The target is a four-helix bundle copper-binding protein from Chitinophagaceae. Its site is a helical surface where tryptophans and other hydrophobic side chains lie beside charged ones.

Target sequence: MTALAPSAQACLEAWINCENLLAEISLRQPGYAHSLEKTLDDCALMCMETWQAIKSNDPNTRNMMLLCIGLCEECADACNRYNDPFFSQCARACRKCANRMADVSLQSVLLQ

Starting design, a 79-residue minibinder: MPVTKEEFREILTQLIEEYREEAESFREAAENSGDPEEREYFAFRADRYGRRKRGAEILLDHSDDLTDDQMRAIVRVIV

Co-folded model of the target and the binder:
């Protein structure tokens, strides 16, 4: 297992949870604010692109992980405004992803 | 239900085309709308499908890096 494997796993899980929450809120009425949907969409895309960067040993992986941390924290904060299990699950997945990436992104030698 | 690697790749290939078509459709709707709020919504929807298309492309390119459990979890979300 590589040093980035836990970060990659957490990224994929965050992506899955963001997409799952997006599907769930599309079923509920009335609709949710566009800003929530945009936050989820941006986070999902960044998680997927970061997952790809890790899997391909992209030289920009560290920069992408730093951006991903920010979006995941923003997404988790947005989800935590709701008292609902689907939102809580997504928030936990995003927070876990941000934490795993923060732990490894401080070691610049791993990202060279 | 089990998903083979081949079935997973077929699902992604079809979704990539569907997402491309949806993104194009919403982009055209935004261009044809005179209502600023409606234009913003259609552009937002087009962007969402574009992002989903990119995600499906990434998963397709790296399908060998996924476990059977991960493929099943992904299919449940995208199907």
């Amino acid at each position: 297992m590589t040093a980035l494997a836990p970060s990659a796993q957490a990224c994929l899980e965050a992506w899955i949870n963001c997409e799952n929450l997006l599907a769930e809120i599309s079923l509920r009425q009335p609709g949710y604010a566009h800003s929530l949907e945009k936050t989820l969409d941006d986070c999902a895309l960044m998680c997927m692109e970061t997952w790809q960067a890790i899997k391909s040993n992209d030289p920009n992986t560290r920069n992408m992980m730093l951006l991903c941390i920010g979006l995941c924290e923003e997404c988790a904060d947005a989800c935590n405004r709701y008292n609902d299990p689907f939102f809580s699950q997504c928030a936990r997945a995003c927070r876990k992803c941000a934490n795993r990436m923060a732990d490894v992104s401080l070691q610049s030698v791993l990202l060279q | 239900m089990p998903v083979t690697k081949e079935e997973f790749r077929e699902i992604l290939t079809q979704l990539i085309e569907e997402y491309r078509e949806e993104a194009e459709s919403f982009r055209e709707a935004a261009e044809n709308s005179g209502d600023p709020e409606e234009r913003e919504y259609f552009a937002f929807r087009a962007d969402r499908y574009g992002r989903r298309k990119r995600g499906a492309e990434i998963l397709l390119d790296h399908s060998d890096d996924l476990t059977d459990d991960q493929m099943r979890a992904i299919v449940r979300v995208i199907v």

All structures and outcomes here are computed, with a prediction rather than an experiment deciding each verdict. Each mutant is made from, and compared with, the best design so far.

## Tryptophan at 51

Does tryptophan in place of Arg51 make the binder less effective?

Prediction: yes, less effective. On binder helix 2, tryptophan still rests against the target's Asp41 and Leu45, but loses arginine's salt bridge to Asp42. That loss probably outweighs removing a positive charge near target Lys38.

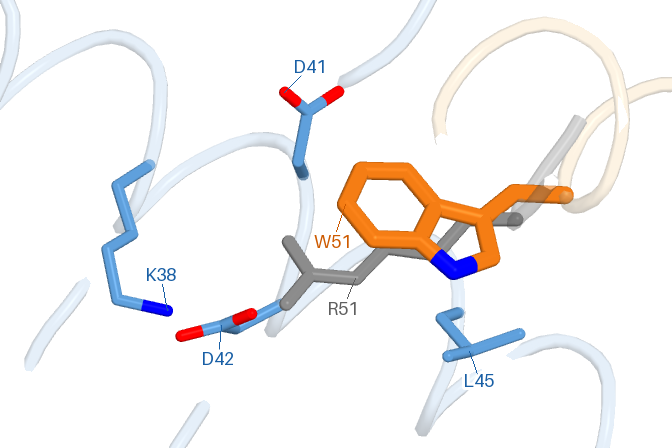
Tryptophan (orange) in place of Arg51 (gray), with target Lys38, Asp41, Asp42 and Leu45 (blue). These views use one predicted model apiece and draw its polar contacts as dashes; the text counts only contacts that most of the models share.

## Isoleucine at 44

Would isoleucine in place of Phe44 be a step backward?

Prediction: no, more like standing still. This helix 2 position trades contact with the target's Glu37 and Lys38 for contact with His34, apparently an even exchange. Phenylalanine stays.

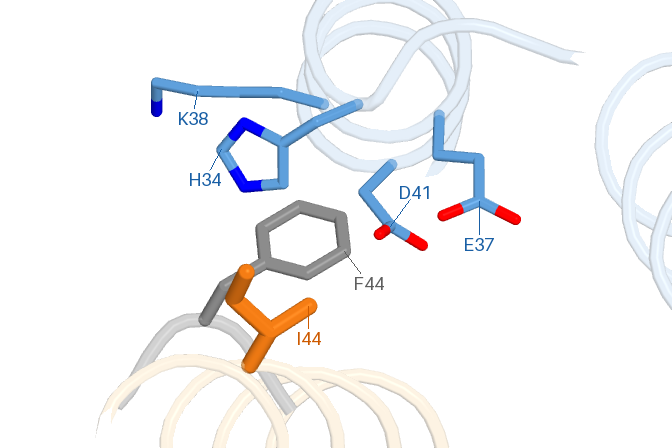
Isoleucine in place of Phe44, with target His34, Glu37, Lys38 and Asp41.

## Positions 19 and 43

How do phenylalanine in place of Tyr19 and glycine in place of Ala43 rate together?

Prediction: beneficial, most likely, and both carry forward. Neither position, on helices 1 and 2 respectively, keeps steady contact with the target. Elsewhere, binder Leu59 gains contact with target Trp51, and binder Arg48 loses its salt bridge to target Glu37. These shifts do not clearly explain the gain.

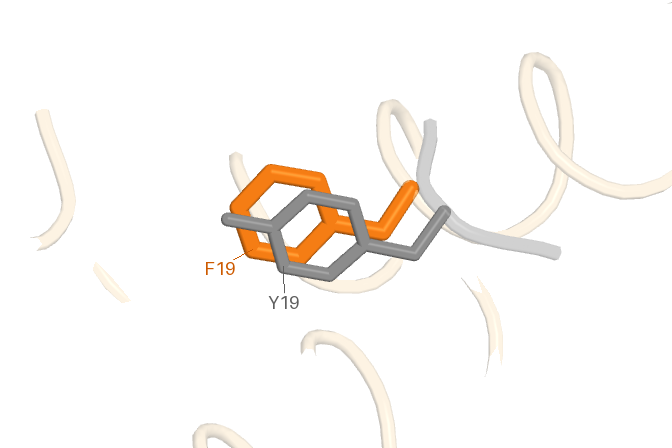
Phenylalanine in place of Tyr19, with no target residue near enough to draw.

## Leucine at 73

Does leucine in place of Ala73 make the binder less effective?

Prediction: yes, far less effective. Either side chain on helix 3 only grazes target Ile16, so the contacts leave this drop unexplained.

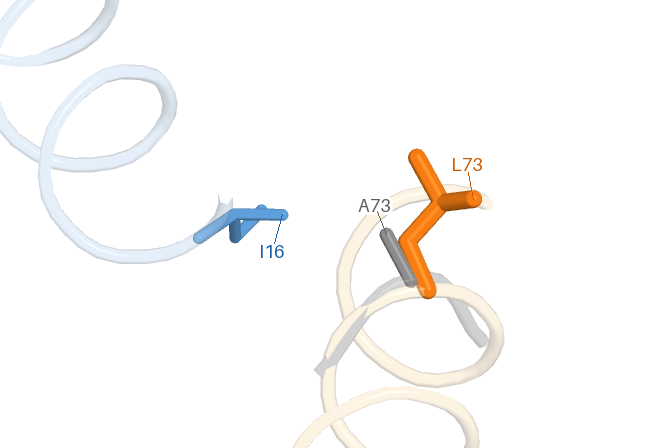
Leucine in place of Ala73, with target Ile16.

## Phenylalanine at 48

Would phenylalanine in place of Arg48 set the binder back?

Prediction: yes, binding worsens sharply. From helix 2, arginine forms salt bridges with the target's Glu19 and Asp41 and leans on Leu22. Phenylalanine meets only target Ala23, and binder Arg54 loses its hydrogen bond to target Gln52. An uncharged ring seems a poor partner for two acids.

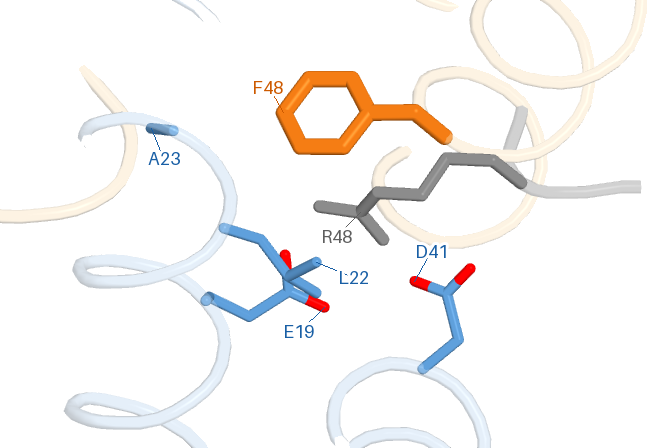
Phenylalanine in place of Arg48, with target Glu19, Leu22, Ala23 and Asp41.

## Methionine at 77

How does methionine in place of Val77 rate?

Prediction: very harmful, most likely. On helix 3, valine touches the target's Asn20, while methionine also reaches Ile16 and Glu19. However, binder Leu59 loses contact with target Met48, and binder Ile74 with target Trp15. The longer side chain may unsettle the neighboring hydrophobic fit.

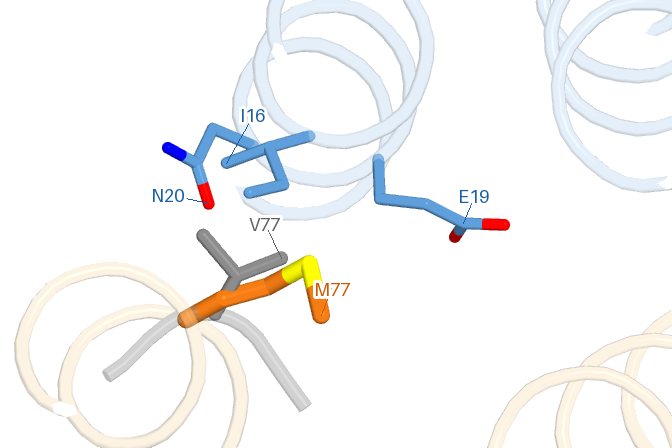
Methionine in place of Val77, with target Ile16, Glu19 and Asn20.

## Positions 41, 54 and 62

Do arginine in place of Tyr41, histidine in place of Arg54 and phenylalanine in place of His62 make the binder less effective?

Prediction: no, more effective, and all three helix 2 replacements are kept. Position 41 has no steady target contact either way. Position 54 switches its hydrogen bond from target Gln52 to Glu49. Phe62 gives up histidine's hydrogen bond to target Ser56, but lies against the target's Gln52 and Ser56 as well as Trp51 and Lys55. Broader packing may help, though no replacement can be credited alone.

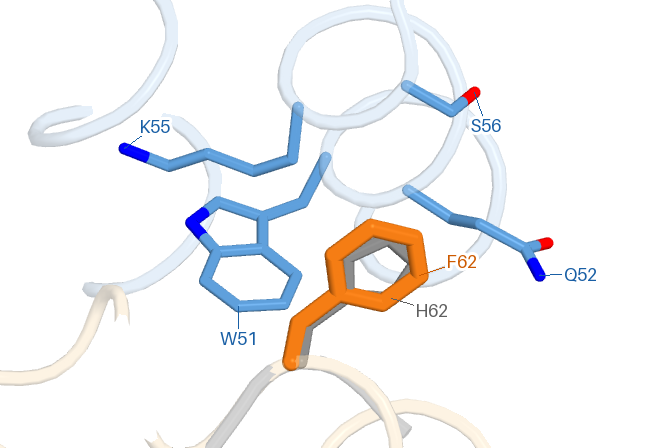
Phenylalanine in place of His62, with target Trp51, Gln52, Lys55 and Ser56.

## Tryptophan at 44

Would tryptophan in place of Phe44 be a step backward?

Prediction: no, a step forward, and this becomes the best design so far. Phenylalanine at this stage touches the target's His34 and Glu37. The larger indole also covers Lys38 and Asp41, which plausibly explains the gain. Binder Arg52 adds a hydrogen bond to the backbone of target Glu19, while binder Arg51 loses its salt bridge to target Asp42.

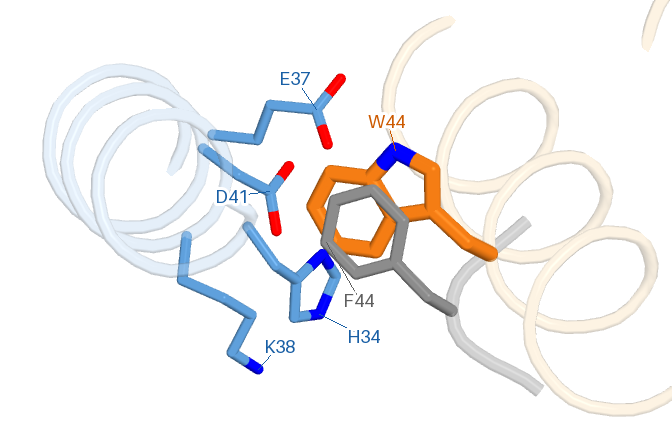
Tryptophan in place of Phe44, with target His34, Glu37, Lys38 and Asp41.

## Isoleucine at 52

How does isoleucine in place of Arg52 rate?

Prediction: very harmful, most likely. This helix 2 arginine holds target Glu19 by both a salt bridge and a backbone hydrogen bond. Isoleucine's nonpolar side chain can make neither and hardly reaches the glutamate, the probable cause of the decline.

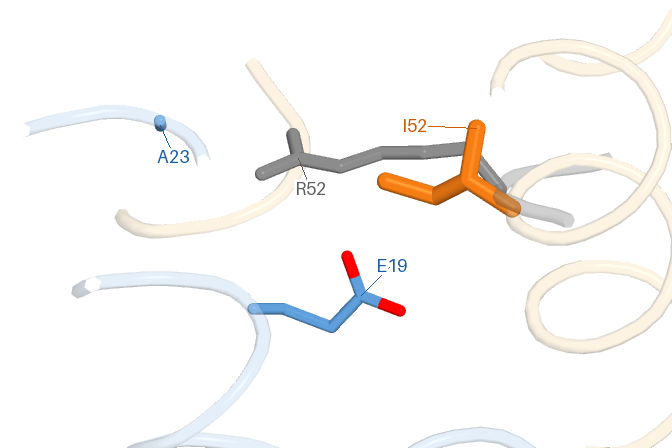
Isoleucine in place of Arg52, with target Glu19 and Ala23.

## Leucine at 51

Does leucine in place of Arg51 make the binder less effective?

Prediction: yes, much less effective. Leucine preserves packing against the target's Asp41 and Leu45, but not the salt bridge arginine now makes with Asp41. Binder Trp44 also slips off target Glu37 and Asp41. As with tryptophan here, packing seems unable to substitute for charge.

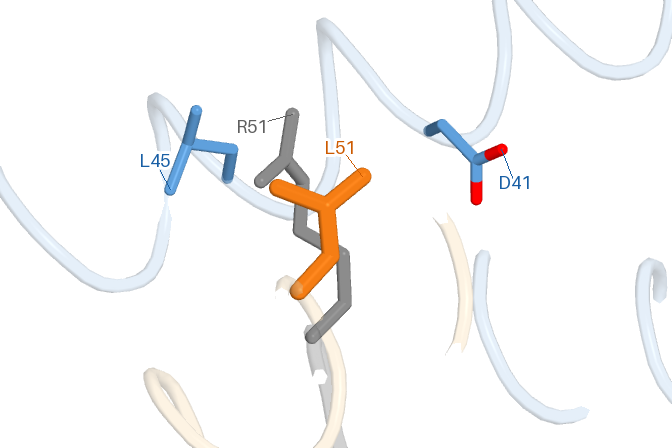
Leucine in place of Arg51, with target Asp41 and Leu45.

## Positions 58, 59 and 78

Would alanine in place of Ile58, phenylalanine in place of Leu59 and valine in place of Ile78 be a setback?

Prediction: yes, binding worsens greatly. On helix 2, Ala58 loses the target's Met48 and Trp51, keeping only Gln52, while Phe59 adds target Leu12. Position 78, on helix 3, just brushes target Trp15 either way. Polar links to target Glu19 and Glu49 also disappear. Lost bulk at 58 may matter, but the effects cannot be separated.

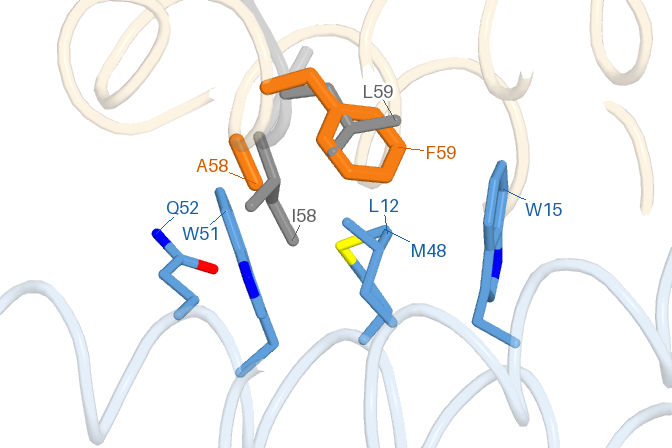
Phenylalanine in place of Leu59 and alanine in place of Ile58, with target Leu12, Trp15, Met48, Trp51 and Gln52.

## Positions 48, 51 and 74

How do asparagine in place of Arg48, histidine in place of Arg51 and leucine in place of Ile74 rate?

Prediction: very harmful, most likely. The arginines' salt bridges to target Glu19 and Asp41 give way to hydrogen bonds with Asp41 alone. On helix 3, Leu74 retains isoleucine's contacts with target Leu12, Trp15 and Ile16. Lost charge is therefore the likelier cause, although this mutant does not isolate it.

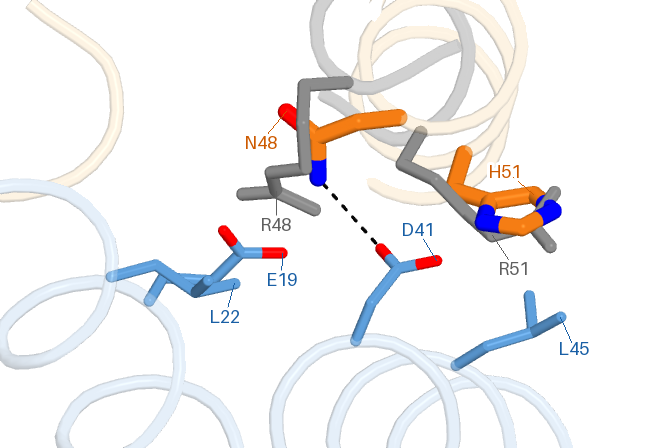
Histidine in place of Arg51 and asparagine in place of Arg48, with target Glu19, Leu22, Asp41 and Leu45.

## Asparagine at 66

Does asparagine in place of Leu66 make the binder less effective?

Prediction: yes, far less effective. Leucine sits in a binder loop against target Trp51, and a polar amide probably suits that ring less well. The mutant cannot be placed reliably on the target, so its contacts are unknown.

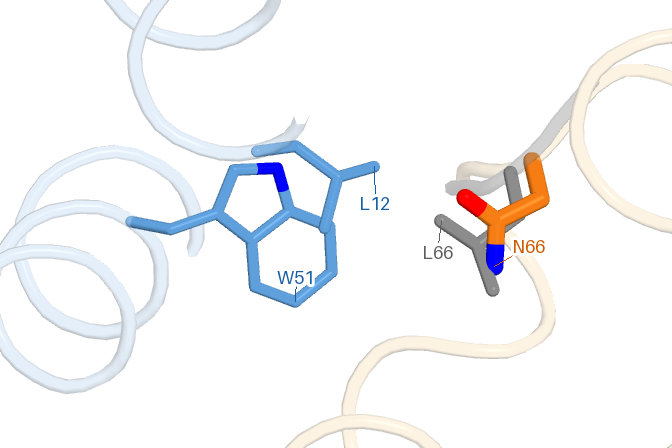
Asparagine in place of Leu66, overlaid on the earlier design's pose, with target Leu12 and Trp51.

## Positions 52, 73 and 78

Would histidine in place of Arg52, valine in place of Ala73 and glutamate in place of Ile78 be a step backward?

Prediction: yes, a large one. Beforehand, Arg52 grips target Glu19, while Ala73 and Ile78 skim target Ile16 and Trp15 respectively. The mutant's arrangement on the target is too uncertain to read new contacts or assign blame.

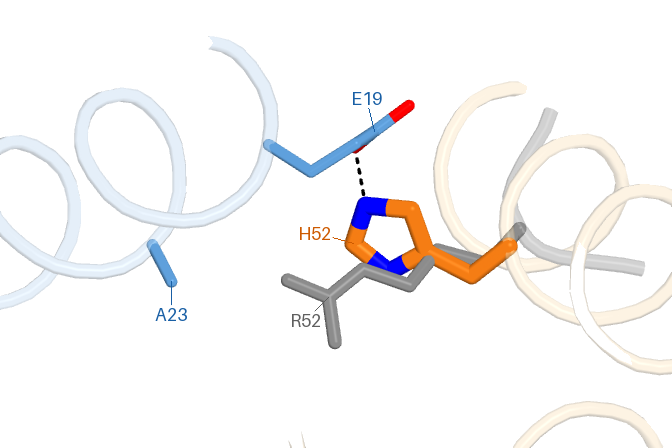
Histidine in place of Arg52, with target Glu19 and Ala23.

## Tyrosine at 44

How does tyrosine in place of Trp44 rate?

Prediction: harmful, most likely. Tyrosine keeps the target's His34 but loses Glu37, Lys38 and Asp41. Binder Arg51 regains its bridge to target Asp42, while binder Arg52 loses its hydrogen bond to target Glu19. A single ring seems too small to match tryptophan's coverage.

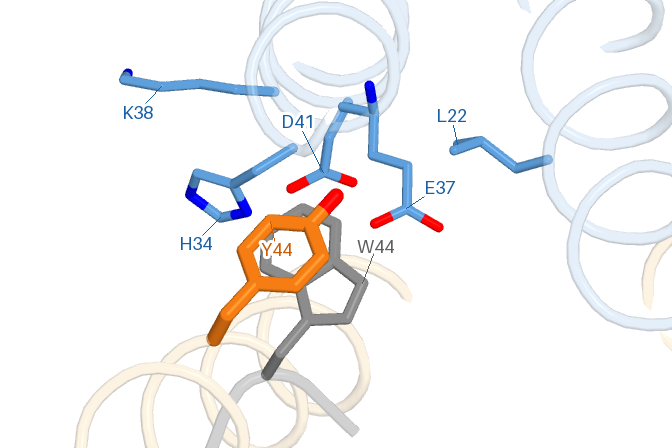
Tyrosine in place of Trp44, with target Leu22, His34, Glu37, Lys38 and Asp41.

## Glutamates at 52 and 62

Do glutamates in place of Arg52 and Phe62 make the binder less effective?

Prediction: yes, much less effective. Glu52 puts a negative charge beside target Glu19, where there was a salt bridge. Glu62 keeps target Trp51 but loses the ring's other partners. Repulsion and reduced packing could both contribute.

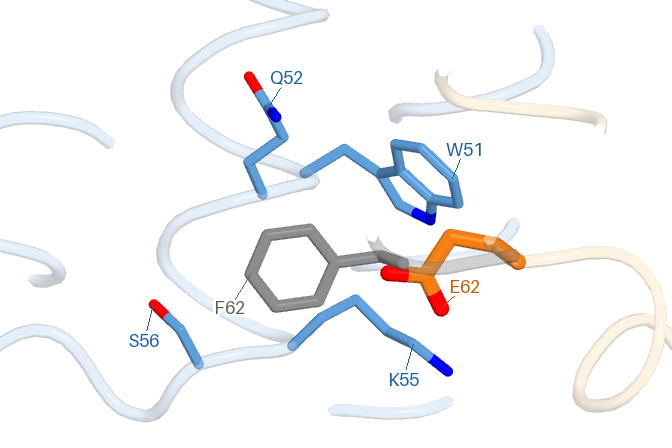
Glutamate in place of Phe62, with target Trp51, Gln52, Lys55 and Ser56.

## Positions 44 and 52

Would leucine in place of Trp44 and histidine in place of Arg52 set the binder back?

Prediction: yes, binding worsens sharply. Leu44 reaches only target His34, and His52 hydrogen-bonds to target Glu19 without a salt bridge. Binder Arg48 also loses its bridges to target Glu19 and Asp41. Either replacement, or both, could be responsible.

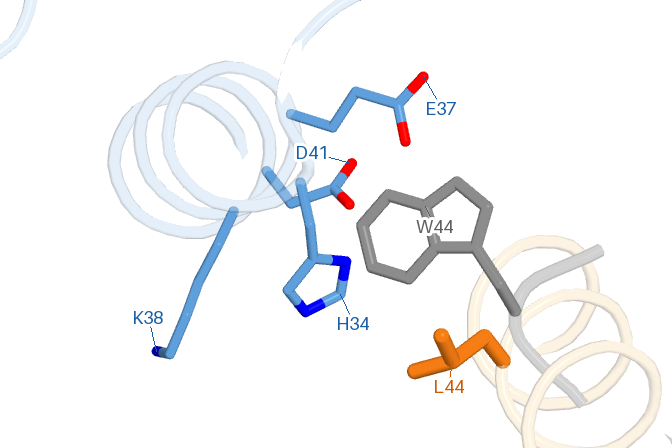
Leucine in place of Trp44, with target His34, Glu37, Lys38 and Asp41.

## What this target wants

The best design overall is the mutant that introduces Trp44, which also carries Phe19, Arg41, Gly43, His54 and Phe62. It is predicted to bind far better than the starting design.

Final sequence: MPVTKEEFREILTQLIEEFREEAESFREAAENSGDPEERERFGWRADRYGRRKHGAEILLDFSDDLTDDQMRAIVRVIV

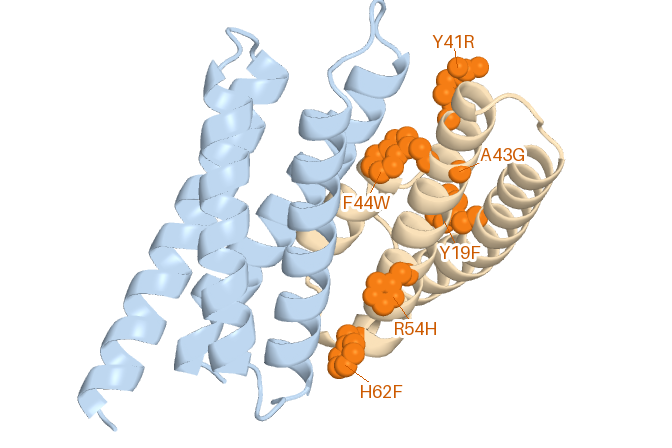
The final complex, with the target pale blue, the binder pale orange and side chains that differ from the start as orange spheres.

The predictions favor arginines at binder positions 48, 51 and 52, facing the target's acidic Glu19 and Asp41. They also favor tryptophan at 44, spanning target His34, Glu37, Lys38 and Asp41.

Further along, the favored binder is hydrophobic. Its Ile58, Leu59, Phe62 and Leu66 gather around target Trp51, and its Ile74 meets target Leu12, Trp15 and Ile16. Of these, only Leu66 is tested alone, so the others are less certain, as is the value of His54's hydrogen bond to target Glu49.

The predictions argue against removing or reversing the three arginines' charges, shrinking Trp44, or making Leu66 polar. They also warn against extra bulk at binder positions 73 and 77, even when the larger side chain touches more of the target.